The binder covers an exposed strand edge of bacterial 3-dehydroquinate dehydratase, along with the neighbouring loops and helices. In the starting model, its fourth strand pairs with that edge while a loop reaches across the adjoining surface.

Target sequence: MRVLILNGPNLNLLGTREPDTYGTATLADLEHDLRAYFPNIQFRFEQSNHEGRLIDVLHEERGADGIVLNAAAYTHTSIALRDAIAAIEAPVIEVHLSNVHARESFRHHSMIAPVCRGVIAGLGMTGYRLATEAIQALQQSE

Starting binder, 64 residues: MTREEVAELLKRAKEEYIFLGQGGFTDEEIDEIAKAEISTAFGFTYLVAFMKDGSFVIVGLKRR

A model of the two together, with the target as the first chain:
């Protein structure tokens, strides 16, 4: 089973930036924890600040069993990511780390939510674990 | 679940909880929910909405 964990802009700063909003865990901590929780999953971890790189990685993993995407600020703006997600066969589950109140509904908050198989918000780093579990459940469903 | 049961669950959730990371569901979006539930697991309280098209939405909840 193959899963891509893809993180967008500035997420390489997790652990030091705005810990009250995003927590203290790093992407390295996330990778360690996910590999420990799911020892039988082949993970690929990627982070980029570049929209085009994120799209290229999505294309490279179009045949994966699932993709967990935190698009960061591109969540709100990127038609290009939305179109890339819609074009690939791999199911994409969107994750948001922010634990603060938001006013808009899930469709109006995210440009990519309408083309994702799931959206997980408000659970911090645990959202990535839940997304991976959801991908496992999708593979068991017929 | 009926639409009325989903709407009542969401109404009660908004009275008791702050929705984290997104603001809830519009009337149009409620029509697309097949089932919703509140769960406590992994040290979190969250709402799960299973959509009629087979997608899902999970929203973290914080008690007011």
């Amino acid at each position: 089973m193959r899963v891509l964990i893809l993180n967008g802009p500035n997420l390489n700063l997790l652990g030091t930036r705005e810990p009250d909003t995003y927590g203290t865990a790093t992407l390295a901590d996330l990778e360690h924890d996910l590999r420990a929780y799911f020892p039988n999953i082949q993970f690929r971890f990627e982070q980029s600040n570049h929209e085009g790189r994120l799209i290229d990685v999505l294309h490279e993993e179009r045949g994966a069993d699932g993709i967990v995407l935190n698009a960061a600020a591109y969540t709100h703006t990127s038609i290009a990511l939305r179109d890339a997600i819609a074009a690939i066969e791999a199911p994409v589950i969107e994750v948001h780390l922010s634990n603060v109140h938001a006013r808009e509904s899930f469709r109006h908050h995210s440009m990519i939510a309408p083309v994702c198989r799931g959206v997980i918000a408000g659970l911090g780093m645990t959202g990535y674990r839940l997304a991976t579990e959801a991908i496992q459940a999708l593979q068991q469903s017929e | 679940m009926t639409r009325e049961e989903v709407a009542e669950l969401l109404k009660r959730a908004k009275e008791e909880y702050i929705f984290l990371g997104q603001g809830g569901f519009t009337d149009e979006e409620i029509d697309e929910i097949a089932k919703a539930e509140i769960s406590t697991a992994f040290g979190f309280t969250y709402l799960v909405a299973f959509m009629k098209d087979g997608s899902f939405v999970i929203v973290g909840l914080k008690r007011r």

All structures and outcomes here are computed, and none is measured in a lab. Each mutant is compared with the parent sequence, the best design so far. Residues numbered up to 64 below are the binder's, and higher numbers are the target's.

Problem: If I introduce E to D at position 29 and S to R at position 55, does predicted binding go down?

Solution: No, it goes up, and both replacements are carried forward. In the second helix, D29 keeps the hydrogen bond to target S105 and adds contact with F106. On the fourth strand, the longer R55 reaches beyond target R117 to P114 and C116. This broader coverage may outweigh Q22 losing its hydrogen bond to the F106 backbone.

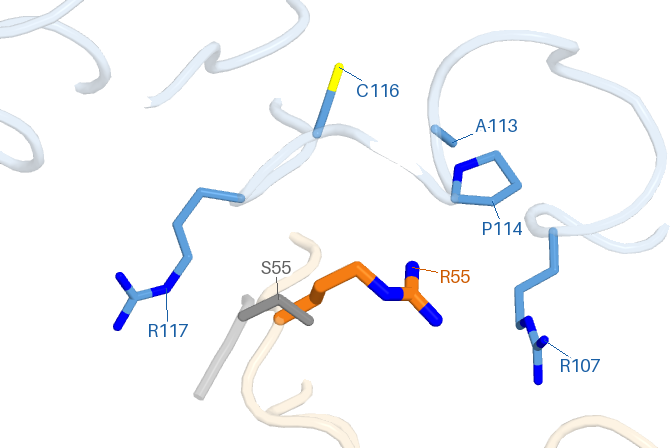
S to R at position 55 near target P114, C116 and R117, with the old side chain gray, the new one orange and target residues blue. Each close-up shows one of several predicted models, with close polar atoms joined by dashes; the discussion ignores those that don't recur across predictions.

Problem: Are M to V at position 51 and F to S at position 56 tolerated without loss of predicted affinity?

Solution: No, much is lost, and no reliable pose emerges. In the parent sequence, M51 touches target F106, while F56 lies against I93, R117, G118, I120 and A134. A small, polar serine probably cannot cover that largely nonpolar patch.

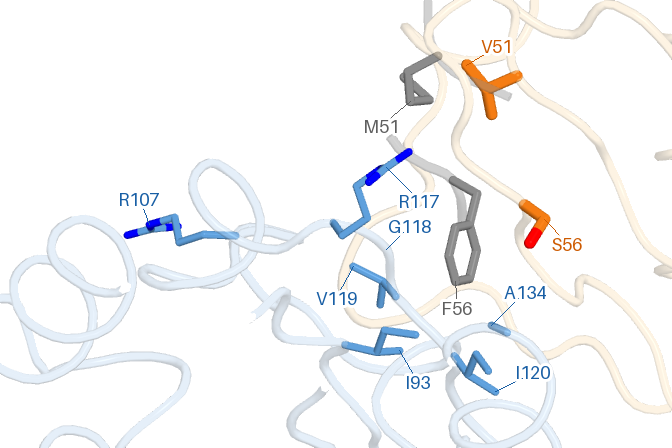
F to S at position 56 and M to V at position 51, with target I93, R117, I120 and A134.

Problem: Do G to D at position 23 and G to D at position 60 undermine the parent sequence's modelled binding?

Solution: Yes, severely, leaving the placement uncertain. Loop residue G23 skims target A102 and E104 through F106, and G60 forms a backbone hydrogen bond with A121. Either site may lack room for a charged side chain.

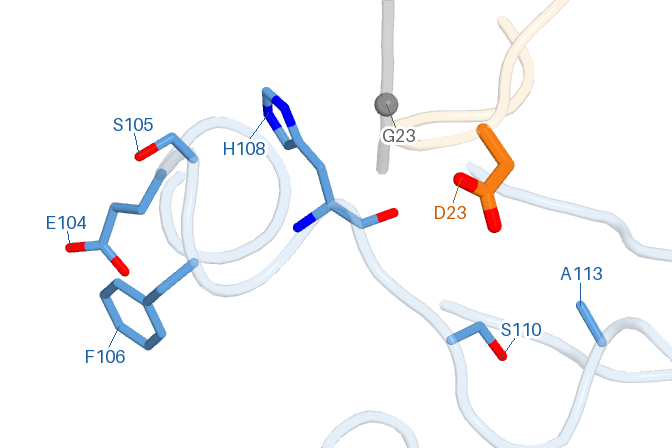
G to D at position 23, with target E104, S105 and F106.

Problem: Would you kindly tell me whether G to W at position 54 with R to W at position 55 is a predicted improvement?

Solution: No, it is a long step backward, with no dependable pose. The G54 backbone hydrogen-bonds to target R117, and R55 rests against P114, C116 and R117. Adjacent tryptophans may crowd the start of this strand.

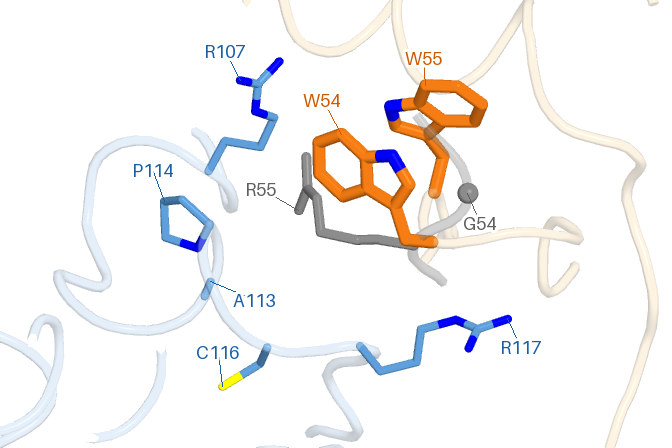
G to W at position 54 and R to W at position 55, laid onto the parent's pose near target P114, C116 and R117.

Problem: Can you tell me whether F to Y at position 42 and V to F at position 57 improve or worsen predicted binding?

Solution: They worsen it greatly, and the binder cannot be placed with confidence. F42 meets target L130, and V57 meets F106. An added hydroxyl or a bulkier strand residue could disturb these nonpolar contacts, but the effects cannot be separated.

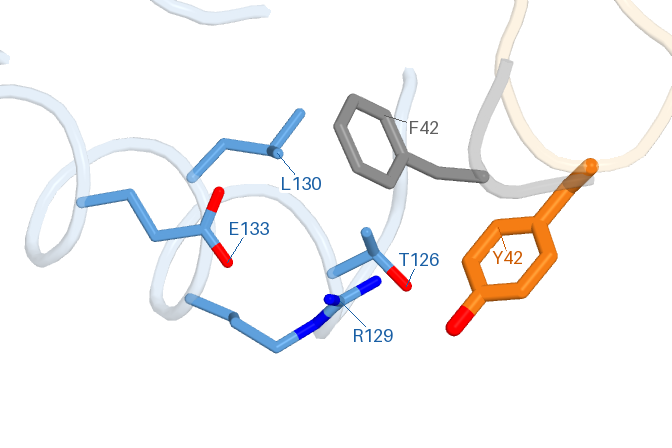
F to Y at position 42, laid onto the parent's pose near target R129, L130 and E133.

Problem: If I make L to M at position 20 and E to W at position 28, does computed binding drop?

Solution: No, it holds about steady, and the parent sequence stays. M20 retains leucine's contact with target G122 and adds a backbone hydrogen bond with N99. Neither residue at position 28 engages the target steadily. The pose shifts and V57 leaves F106, so gain and loss may cancel.

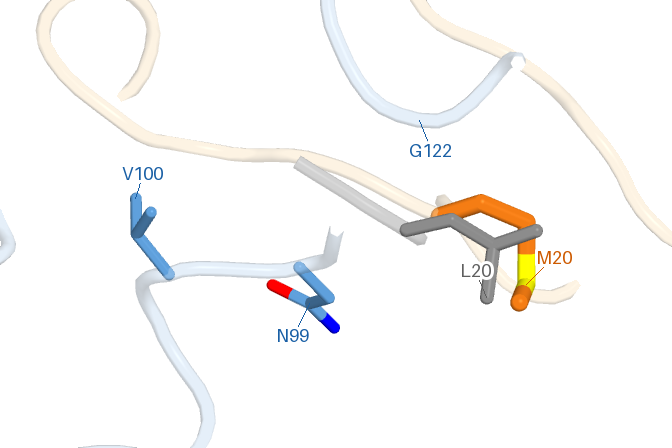
L to M at position 20, with target N99, V100 and G122.

Problem: Does predicted affinity survive Q to F at position 22 and M to Y at position 51?

Solution: Yes, it even improves, and this mutant becomes the parent sequence. Position 22 trades a hydrogen bond to target H76 for contact with V119, a plausible nonpolar partner for the ring. The pose shifts, and L20 gains a backbone hydrogen bond with G122. Y51 lacks methionine's contact with F106, which V57 also loses. Neither replacement can be credited alone.

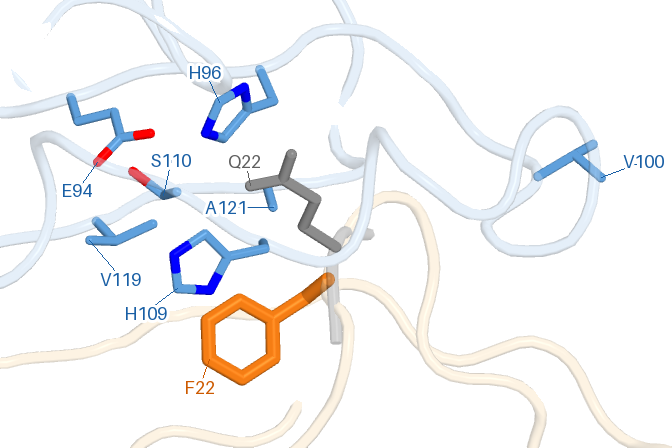
Q to F at position 22, with target H96, V100 and V119.

Problem: Do F to D at position 44 and F to V at position 56 undercut the modelled binding?

Solution: Yes, badly, and no trustworthy pose remains. F44, on the third strand, covers target L123 and T126, while F56 covers the patch around I93 and I120. Removing both rings probably strips away much of the hydrophobic contact.

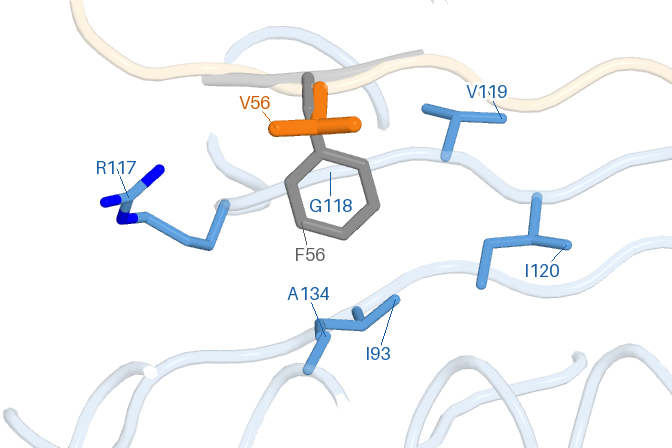
F to V at position 56, with target I93, I120 and A134.

Problem: Could you let me know whether R to F at position 55 with F to Y at position 56 is predicted to beat the parent sequence?

Solution: No, it falls far behind. The pose shifts, F55 spreads over target R107 and C116 through V119, and D53 gains a salt bridge to R107. However, Y56 keeps its backbone pairing but loses I120 and A134, and L20 loses its hydrogen bond with G122. The tyrosine hydroxyl may suit the nonpolar patch poorly.

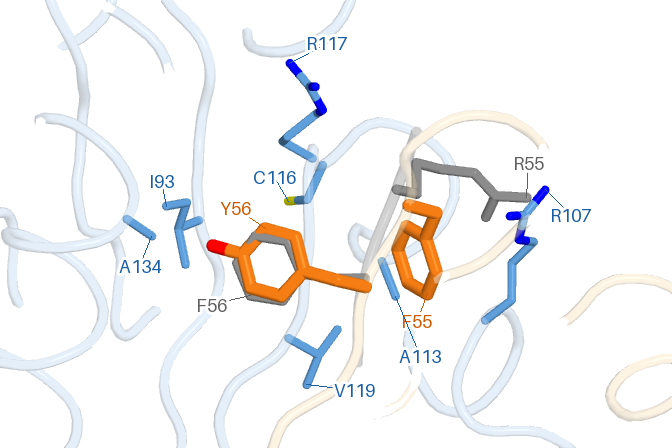
R to F at position 55 and F to Y at position 56, with target I93, R107, R117 and A134.

Problem: Do V to S at position 59 and G to H at position 60 help or harm predicted binding?

Solution: They harm it sharply, leaving no clear pose. V59 only grazes target A121, but G60 pairs with its backbone. Serine favors strands less than valine does, and histidine adds bulk, so either could disrupt the pairing.

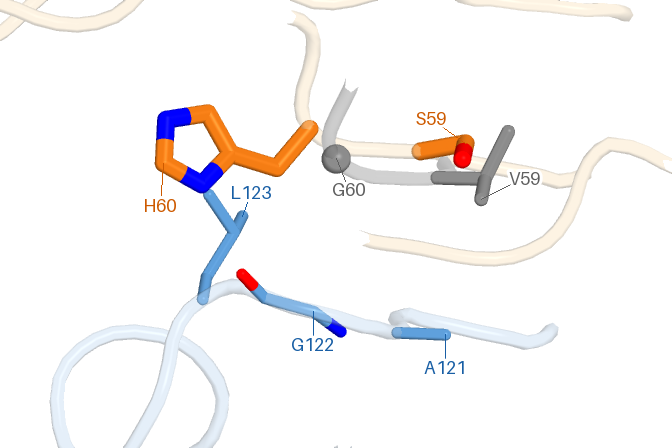
V to S at position 59 and G to H at position 60, with target A121, G122 and L123.

Problem: If I introduce L to T at position 20 and I to T at position 58, does modelled binding fall?

Solution: Yes, steeply, although the contacts explain little. T20 keeps its backbone bond with target G122, and swaps leucine's packing there for another hydrogen bond. T58 still pairs with V119 and A121 and touches I120. The smaller, polar side chains may simply bury less nonpolar surface.

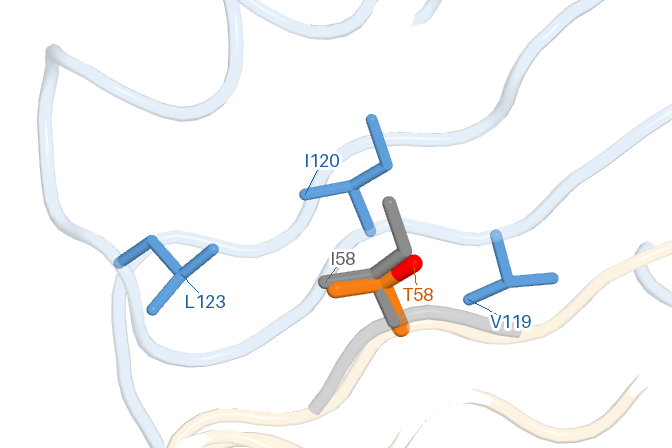
I to T at position 58, with target V119, I120 and L123.

Problem: Are T to D at position 26 and F to H at position 44 tolerated without a cost in computed affinity?

Solution: Yes, and it improves, so both enter the parent sequence. Where loop residue T26 had no steady partner, D26 forms a salt bridge with target R107. H44 keeps a ring against L123 and T126 while adding a hydrogen bond to T126. The loop also gains contacts: F22 meets F106, and G23 and G24 form backbone hydrogen bonds with E104 and F106, respectively. Either polar addition could contribute.

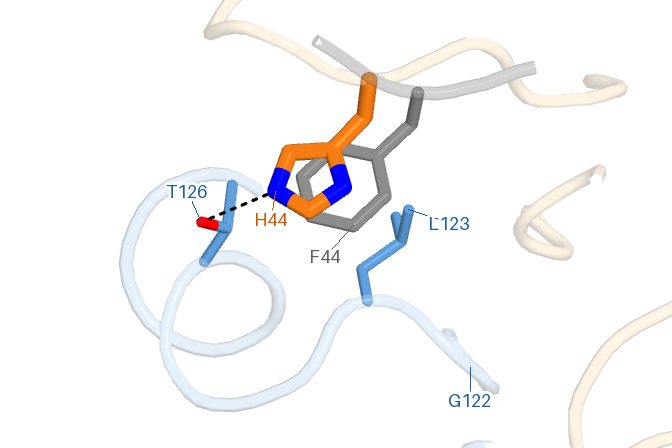
F to H at position 44, with target L123 and T126.

Problem: Do D to A at position 29 and E to D at position 32 undermine the predicted binding?

Solution: Yes, they weaken it. D29 now touches target F106 and forms a salt bridge with R107, while E32 brushes R107. Neither new residue makes steady contact. F22 moves from F106 to H96 and S110, and the G23 and G24 hydrogen bonds vanish, suggesting that charge pairing helps seat the loop.

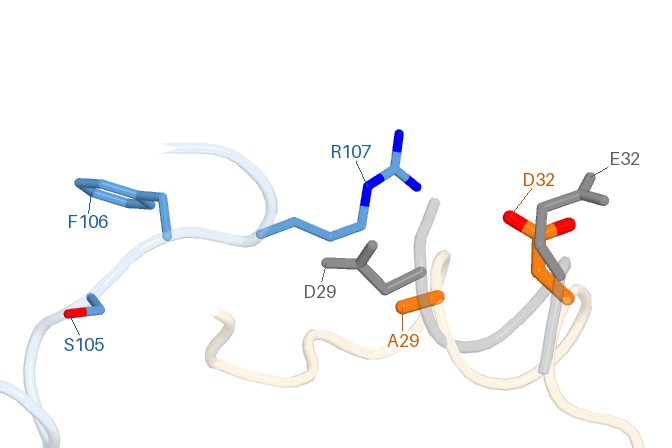
D to A at position 29 and E to D at position 32, with target S105, F106 and R107.

Problem: Would you kindly say whether Y to R at position 46 with Y to F at position 51 is a predicted advance?

Solution: No, it is a large setback. In the parent's current model, Y46 lies against target L123 and Y51 against F106. R46 only grazes L130, and F51 has no steady partner. The pose shifts, breaking the G23 and G24 hydrogen bonds and parting E28 from R107. A charged arginine is probably a poor cover for leucine.

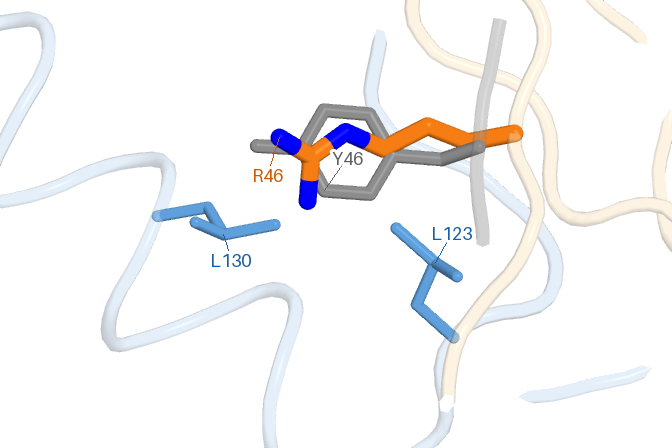
Y to R at position 46, with target L123 and L130.

Problem: Can you tell me how R to S at position 55 and I to L at position 58 affect predicted binding?

Solution: They worsen it. S55 still touches target R117, and L58 keeps the pairing with V119 and A121 while reaching beyond I120 to L123 and L130. The contacts do not explain the decline, though leucine is generally less suited to strands than isoleucine.

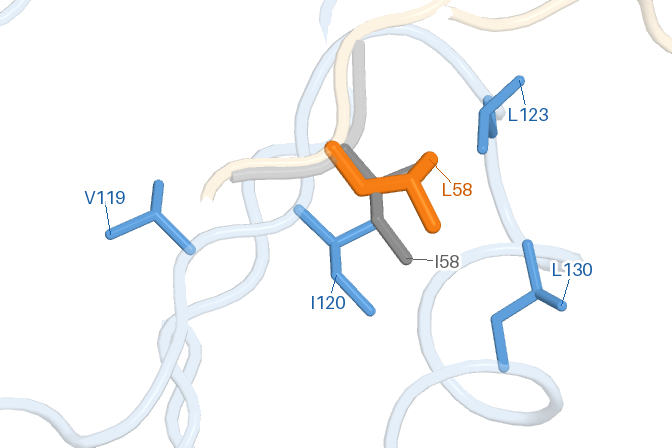
I to L at position 58, with target I120, L123 and L130.

Problem: If I make Y to D at position 46 and R to M at position 55, does expected binding go down?

Solution: Yes, a long way, and no credible pose is found. Aspartate puts a short, charged group where Y46 covers target L123, and methionine removes the charge from the residue beside R117. Leaving L123 uncovered is a plausible cause, though it is not isolated.

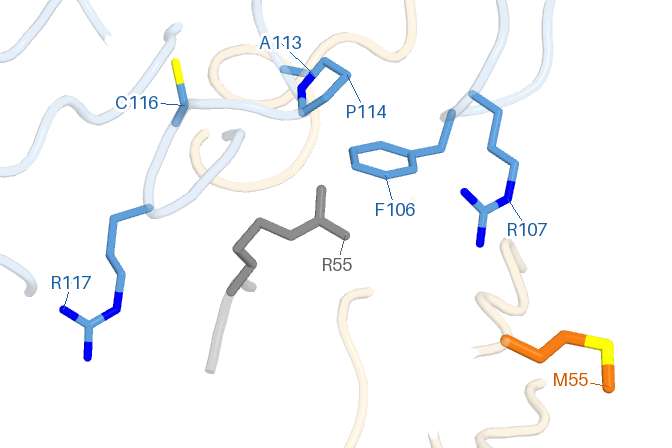
R to M at position 55, laid onto the parent's pose near target P114, C116 and R117.

Problem: Is predicted affinity preserved with Y to M at position 46 and F to V at position 56?

Solution: No, it drops heavily. M46 still meets target L123, but V56 loses the ring's whole patch and the backbone bond with R117, keeping only its pairing with V119. The loop also lets go of E104 and F106. Valine appears too small for this site.

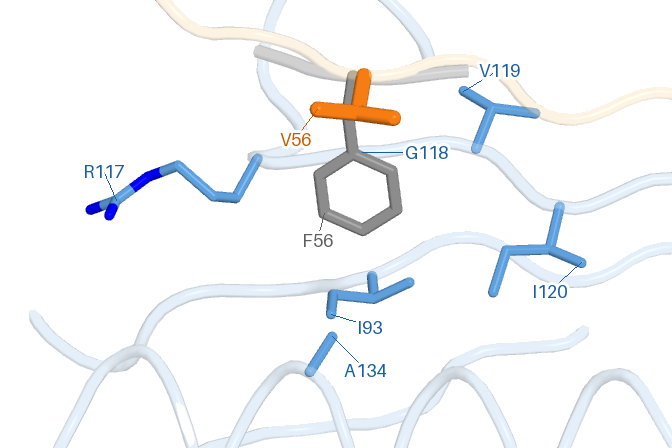
F to V at position 56, with target I93, R117, V119 and I120.

Problem: Do E to I at position 28 and V to I at position 57 undermine the parent sequence's computed binding?

Solution: Yes, they reduce it. E28 now holds target R107 through a salt bridge and a backbone hydrogen bond, and uncharged I28 loses both. V57 is back against F106 in the parent, whereas I57 only skims V119. The loop again releases E104 and F106, possibly because its support on either side is weakened.

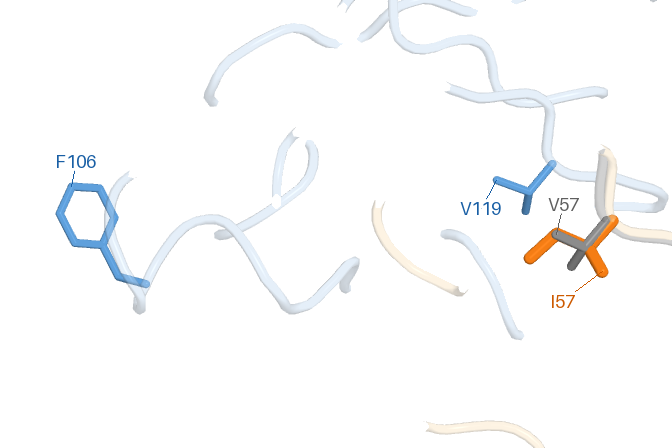
V to I at position 57, with target F106 and V119.

The best design overall is the mutant that introduced D26 and H44, which also carries F22, D29, Y51 and R55. Its interface is confidently modelled, and its predicted binding is far better than the starting binder's.

Final sequence: MTREEVAELLKRAKEEYIFLGFGGFDDEDIDEIAKAEISTAFGHTYLVAFYKDGRFVIVGLKRR

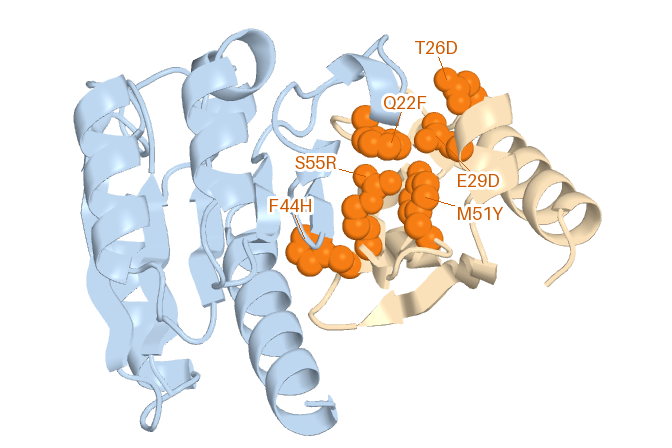
The final complex, with the target pale blue, the binder pale orange and side chains that differ from the start as orange spheres.

Because the replacements came in pairs, the preferences at single positions are inferences. The predictions favor a binder strand that pairs through F56, I58 and G60 with the backbone of target R117, V119 and A121. They favor phenylalanine at 56 to cover target I93, I120 and A134, isoleucine at 58 against I120, and arginine at 55 beside R117. On the neighbouring surface, F42 meets target L130, Y46 covers L123, and H44 offers T126 both a ring and a hydrogen bond.

On the other side, the predictions favor acidic residues at 26, 28 and 29 around target R107, with F22, Y51 and V57 around F106, and glycines at 23 and 24 bonding to the target's backbone. They argue against shrinking or adding a hydroxyl to F56, putting charge at 44 or 46, replacing the glycines at 23, 54 or 60 with larger residues, and removing the acids that hold R107.